Engineer: The target is a GIY-YIG domain-containing protein from Bacillota: MRIFFFLGASGLFYVYIVECKDGTLYTGWTVDIEKRLTAHNRGKGAKYTRSRFPVVLKYLEQVASKPEAFQREYSIKQLTREQKYQLIAQSKSDQLT

The starting design is a 63-residue minibinder: QKSDYEIMFEFLESLAKNGFTVEQAKEEIKIMLRDAGFKVGFTVKLLVESFEHVALEVAELNQ

Where do they meet?

Analyst: The binder's first and third helices and a loop surround target Phe70 and Tyr74, two aromatics on a helix. The third helix continues across target Tyr26, Gly28 and Trp29, on a strand, toward Arg36. All structures and binding effects here come from computation, not experiment. Each candidate is compared with the template, the best design so far.

Engineer: Is Y5N tolerated without loss of affinity?

Analyst: No, predicted affinity falls. Binder Tyr5, in the first helix, lies against target Phe70, Gln71 and Tyr74. Asparagine no longer reaches Tyr74, and probably covers this aromatic patch less well. Tyrosine stays.

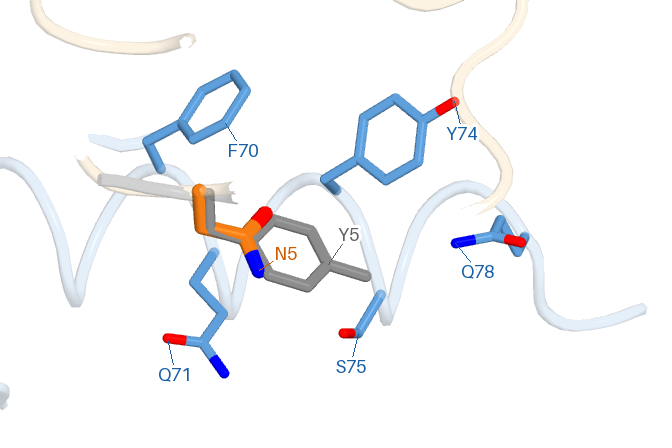
Y5N beside target Phe70, Gln71 and Tyr74, with the old side chain gray, the new one orange and target residues blue. Only one of the repeated predictions is pictured each time, with dashes for its possible hydrogen bonds; the discussion ignores those that don't recur across predictions.

Engineer: In what direction, if any, would E6I move binding?

Analyst: It is predicted to stay put. Glutamate and isoleucine both only graze target Pro67 from the first helix, so the added hydrophobic surface apparently finds little to cover. The template is unchanged.

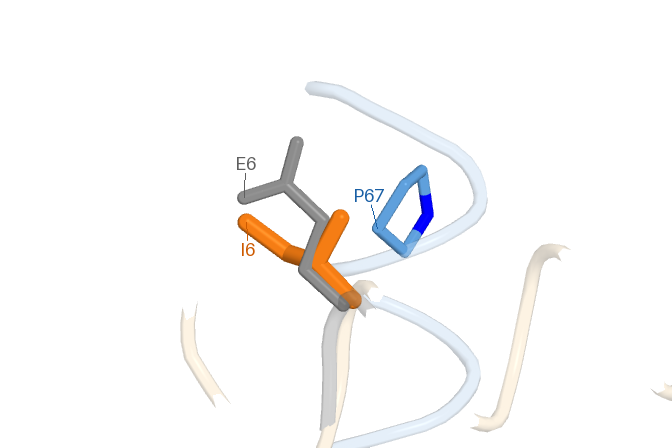
E6I beside target Pro67.

Engineer: Does E57N help or hurt?

Analyst: It helps predicted binding. Binder Glu57, in the third helix, contacts target Trp29, hydrogen-bonds to Thr30 and forms a salt bridge with Arg36. Asparagine still touches Trp29 and hydrogen-bonds to its backbone and to Arg36. A short amide that can both donate and accept may suit this strand better. Binder His53 also gains a hydrogen bond to target Glu73, and binder Leu61 meets target Val31. E57N enters the template.

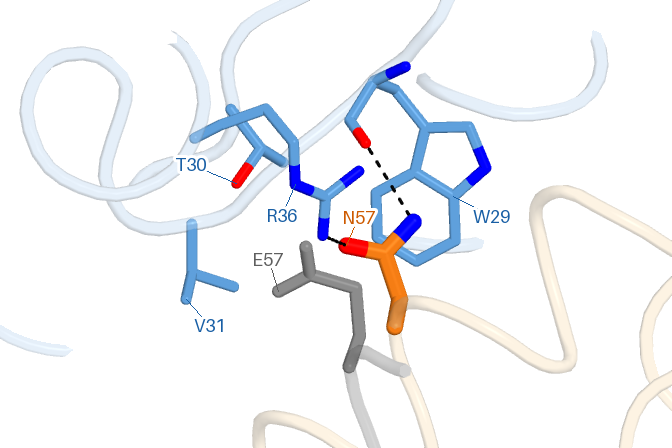
E57N with target Trp29, Thr30, Val31 and Arg36.

Engineer: F9W with N57A: good idea or bad idea for binding?

Analyst: Bad idea; modelled binding drops sharply. In the first helix, tryptophan keeps phenylalanine's contacts with target Lys66, Pro67 and Phe70 and adds Trp29. Binder Ala57 still touches target Trp29 but loses asparagine's hydrogen bonds. That loss is a plausible cause, though the bulkier ring could contribute. Neither change is kept.

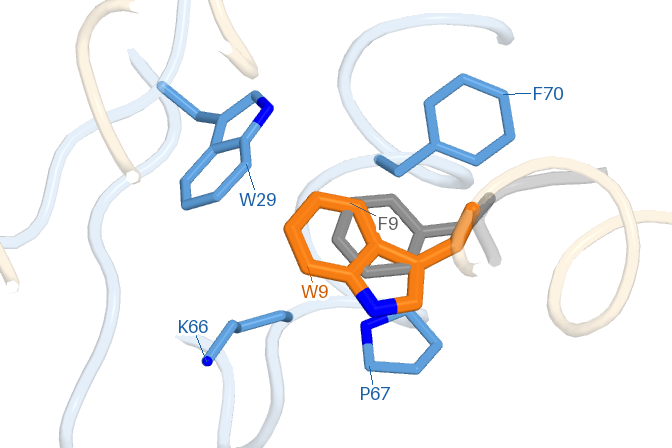
F9W with target Trp29, Lys66, Pro67 and Phe70.

Engineer: Assess whether M8L with T43M is likely to gain or lose affinity.

Analyst: It is predicted to lose a great deal. In the template, first-helix Met8 rests on target Phe70, and the backbone of binder loop residue Thr43 hydrogen-bonds to target Tyr74. The candidate cannot be placed reliably on the target, so its contacts are unknown and neither change can be singled out. Both are dropped.

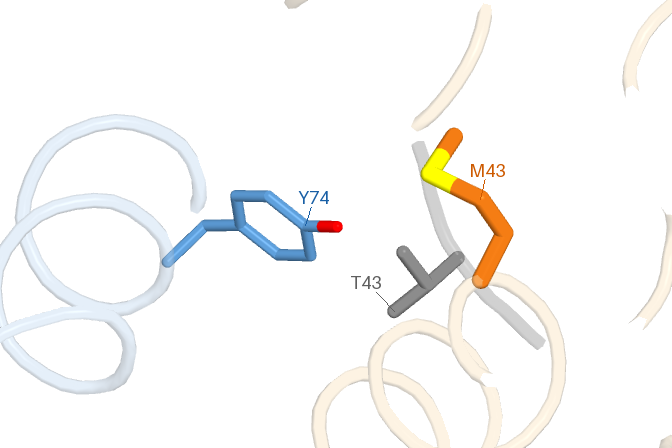
T43M, overlaid on the template's pose, beside target Tyr74.

Engineer: Is the L46G candidate predicted to bind more strongly?

Analyst: No, the prediction is comparable. Binder Leu46, in the third helix, lies against target Tyr74, Lys77 and Gln78, whereas glycine only skims the first two. Binder Leu56 also leaves target Arg36. New hydrogen bonds, from binder Ser50 to target Lys77 and binder Gln63 to target Lys35, may compensate. Leucine stays.

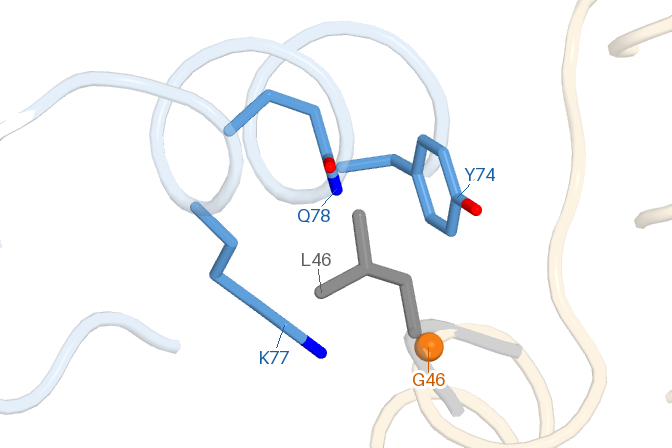
L46G with target Tyr74, Lys77 and Gln78.

Engineer: Is Q63I tolerated without loss of affinity?

Analyst: Yes, with predicted affinity about unchanged. At the binder's C-terminus, neither residue makes a lasting target contact, which probably explains the indifference. The template keeps glutamine.

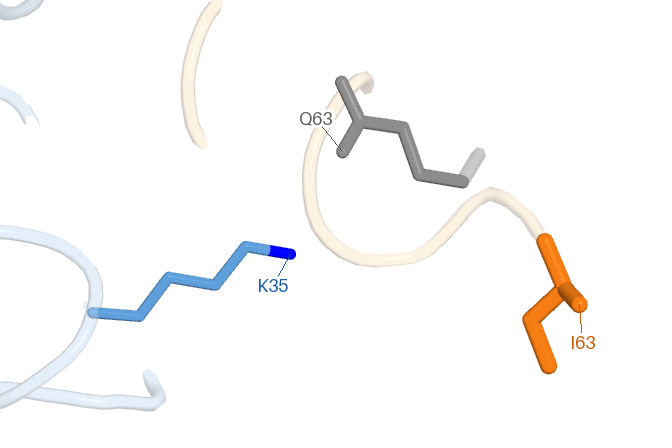
Q63I with target Lys35.

Engineer: Which way, if any, would H53N move binding?

Analyst: Upward, by a large predicted margin. Binder His53, in the third helix, hydrogen-bonds to target Tyr26, Glu73 and the Thr27 backbone. Asparagine stays against target Gly28 and Glu73 but bonds instead to the Trp29 backbone and Arg36, the same partners that binder Asn57 uses. A compact amide seems to fit the strand better, even though binder Leu56 loses contact with target Arg36. H53N joins E57N in the template.

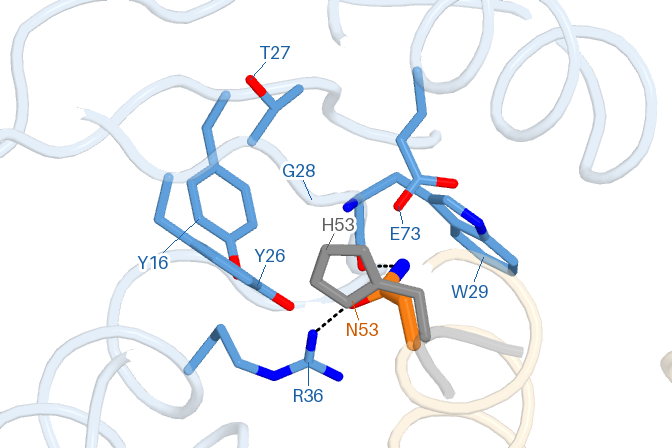
H53N with target Tyr26, Thr27, Gly28, Trp29, Arg36 and Glu73.

Engineer: Does G41L with F42W help or hurt?

Analyst: Neither, in the prediction. Both sit in the binder loop before the third helix. Position 41 only brushes target Tyr74 either way, and tryptophan at 42 covers target Phe70 and Tyr74 as phenylalanine does. The extra bulk finds no new partner, and the template stands.

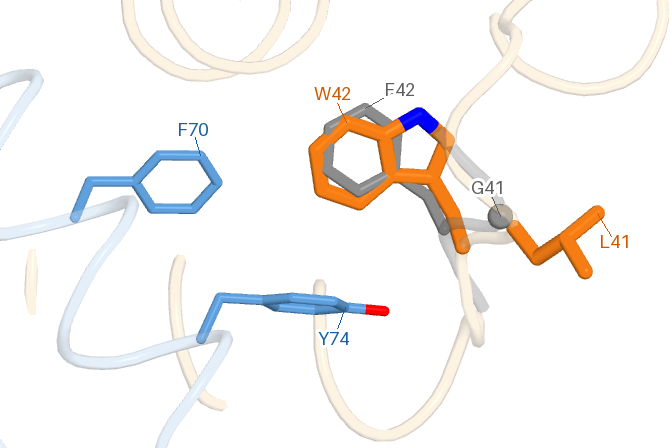
G41L and F42W beside target Phe70 and Tyr74.

Engineer: Is S50N a good or bad idea for binding?

Analyst: Bad idea; computed binding drops. Binder Ser50, in the third helix, touches target Phe70. Asparagine adds contact with target Glu73 and a hydrogen bond to Lys77, and binder Gln63 bonds to target Lys35. However, binder Glu49 loses its salt bridge to target Lys77, and binder Asn53 loses its hold on target Gly28 and the Trp29 backbone. The larger side chain may unsettle its neighbours, so serine stays.

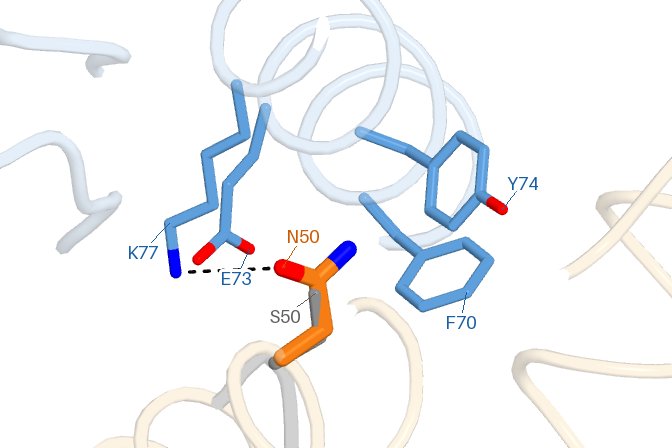
S50N with target Phe70, Glu73, Tyr74 and Lys77.

Engineer: Is E52K likely to gain or lose affinity?

Analyst: It is expected to lose heavily. Binder Glu52, in the third helix, sits against target Ala46 and Lys47 and hydrogen-bonds to the Lys47 backbone. Lysine holds no stable contact, plausibly because it cannot accept that bond and faces a like charge. Binder Glu49 and Asn53 also lose the same contacts as with S50N. Glutamate stays.

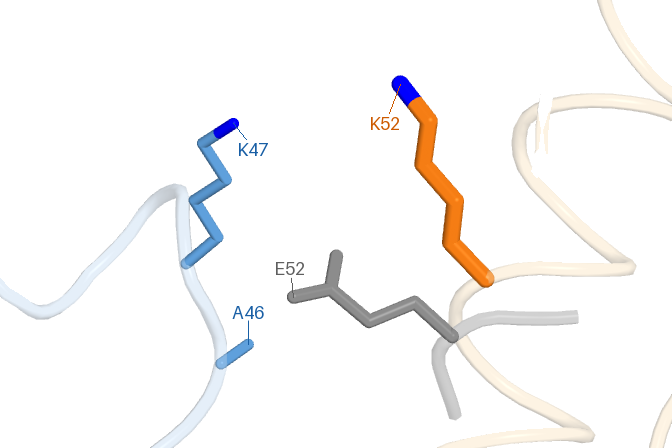
E52K beside target Ala46 and Lys47.

Engineer: Is the L56F candidate predicted to bind more strongly?

Analyst: No, modelled binding is comparable. This third-helix position trades target Ala46 for Arg36 and Ala39, and binder Asn57 and Leu61 gain contacts nearby. Binder Glu52 leaves target Ala46, while binder Asn53 loses target Gly28 and the Trp29 backbone bond. Gains may offset losses, which also suggests that those Asn53 contacts alone need not explain the earlier declines. Leucine stays.

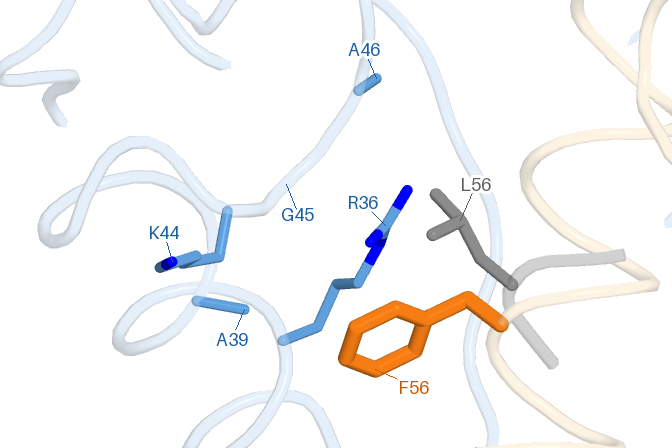
L56F with target Arg36, Ala39 and Ala46.

Engineer: Is E49M tolerated without loss of affinity?

Analyst: Yes, computed affinity holds. Methionine gives up the salt bridge from the third helix to target Lys77 and hardly reaches that residue. The pair seems to contribute little, as is common when water competes for charges. The template is unchanged.

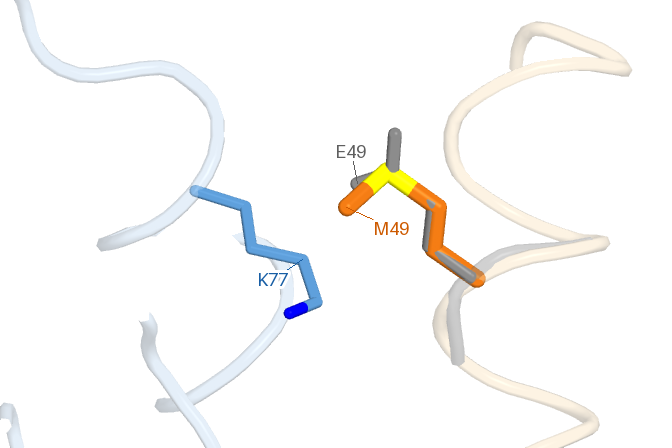
E49M beside target Lys77.

Engineer: In what direction, if any, would L61F move binding?

Analyst: No clear direction is predicted. Near the end of the third helix, both side chains rest on target Val31, so the ring apparently adds little. Binder Tyr5 loses contact with target Tyr74 without evident net cost. The change is not kept.

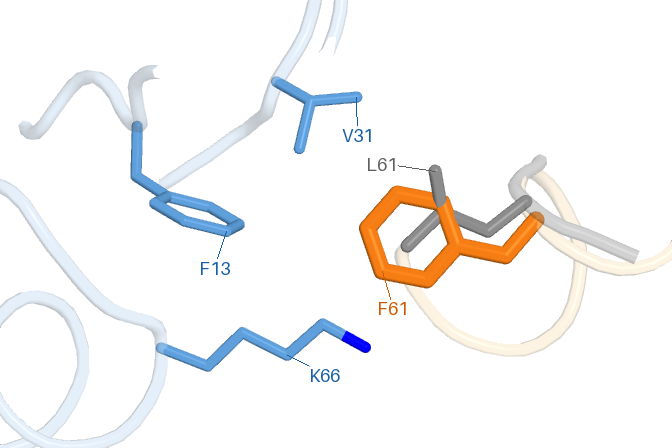
L61F with target Phe13, Val31 and Lys66.

Engineer: Does V54T with L61E help or hurt?

Analyst: It helps predicted binding. In the third helix, Val54 just grazes target Trp29, and threonine has no lasting contact. Binder Glu61 exchanges leucine's contact with target Val31 for a salt bridge to Lys66. Binder Glu49 also settles against target Lys77, and binder Leu56 against target Arg36 and Gly45. The new charge pair is a plausible cause, but no candidate isolates it. Both changes enter the template.

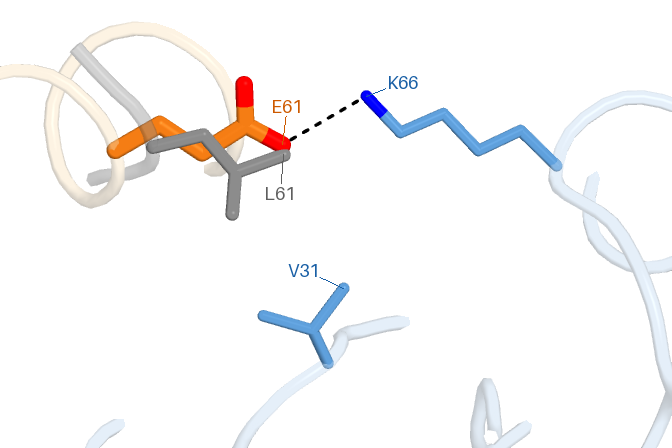
L61E with target Val31 and Lys66.

Engineer: N53Y: good idea or bad idea for binding?

Analyst: Bad idea; predicted binding falls steeply. Tyrosine lies against target Tyr26, Gly28 and Ala46 but forfeits the hydrogen bonds to the Trp29 backbone and Arg36. Binder Glu52 also loses target Ala46 and its bond to the Lys47 backbone. With histidine also trailing asparagine, this position seems to prefer a small amide to a ring. Asparagine stays.

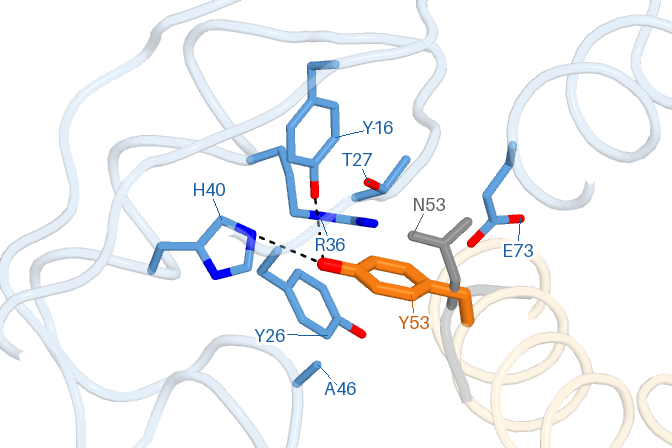
N53Y with target Tyr26, Arg36, Ala46 and Glu73.

Engineer: Which design ranks highest overall?

Analyst: The one carrying H53N, V54T, E57N and L61E, which has a confidently modelled interface and is predicted to bind far better than the start: QKSDYEIMFEFLESLAKNGFTVEQAKEEIKIMLRDAGFKVGFTVKLLVESFENTALNVAEENQ

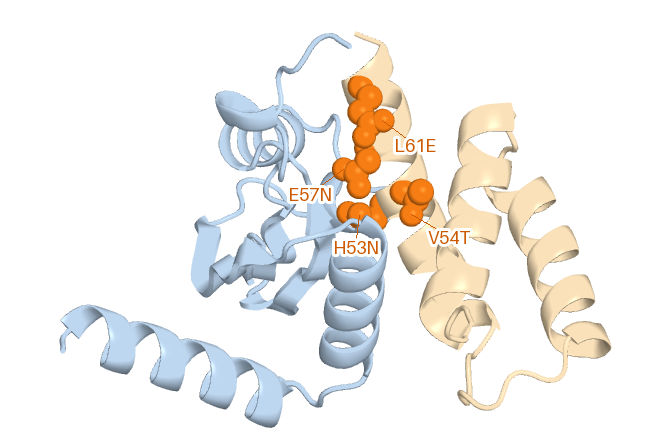
The final complex, with the target pale blue, the binder pale orange and side chains that differ from the start as orange spheres.

Engineer: What does this target want from a binder?

Analyst: The predictions favor hydrophobic cover for target Phe70 and Tyr74, supplied by binder Tyr5, Met8, Phe9, Leu12, Phe42 and Leu47, with a small serine at 50. They favor short amides at binder 53 and 57, bonding to the target's Trp29 backbone and Arg36. Glutamate at binder 52 suits the target's Lys47 backbone, and glutamate at 61, assessed only alongside Thr54, joins binder Glu13 in pairing with target Lys66.

The changes tried at binder 6, 41, 42, 46, 49, 56 and 63 make little predicted difference. The predictions argue against a ring at 53, lysine at 52 and asparagine at 5 or 50, and against the pairs F9W with N57A and M8L with T43M.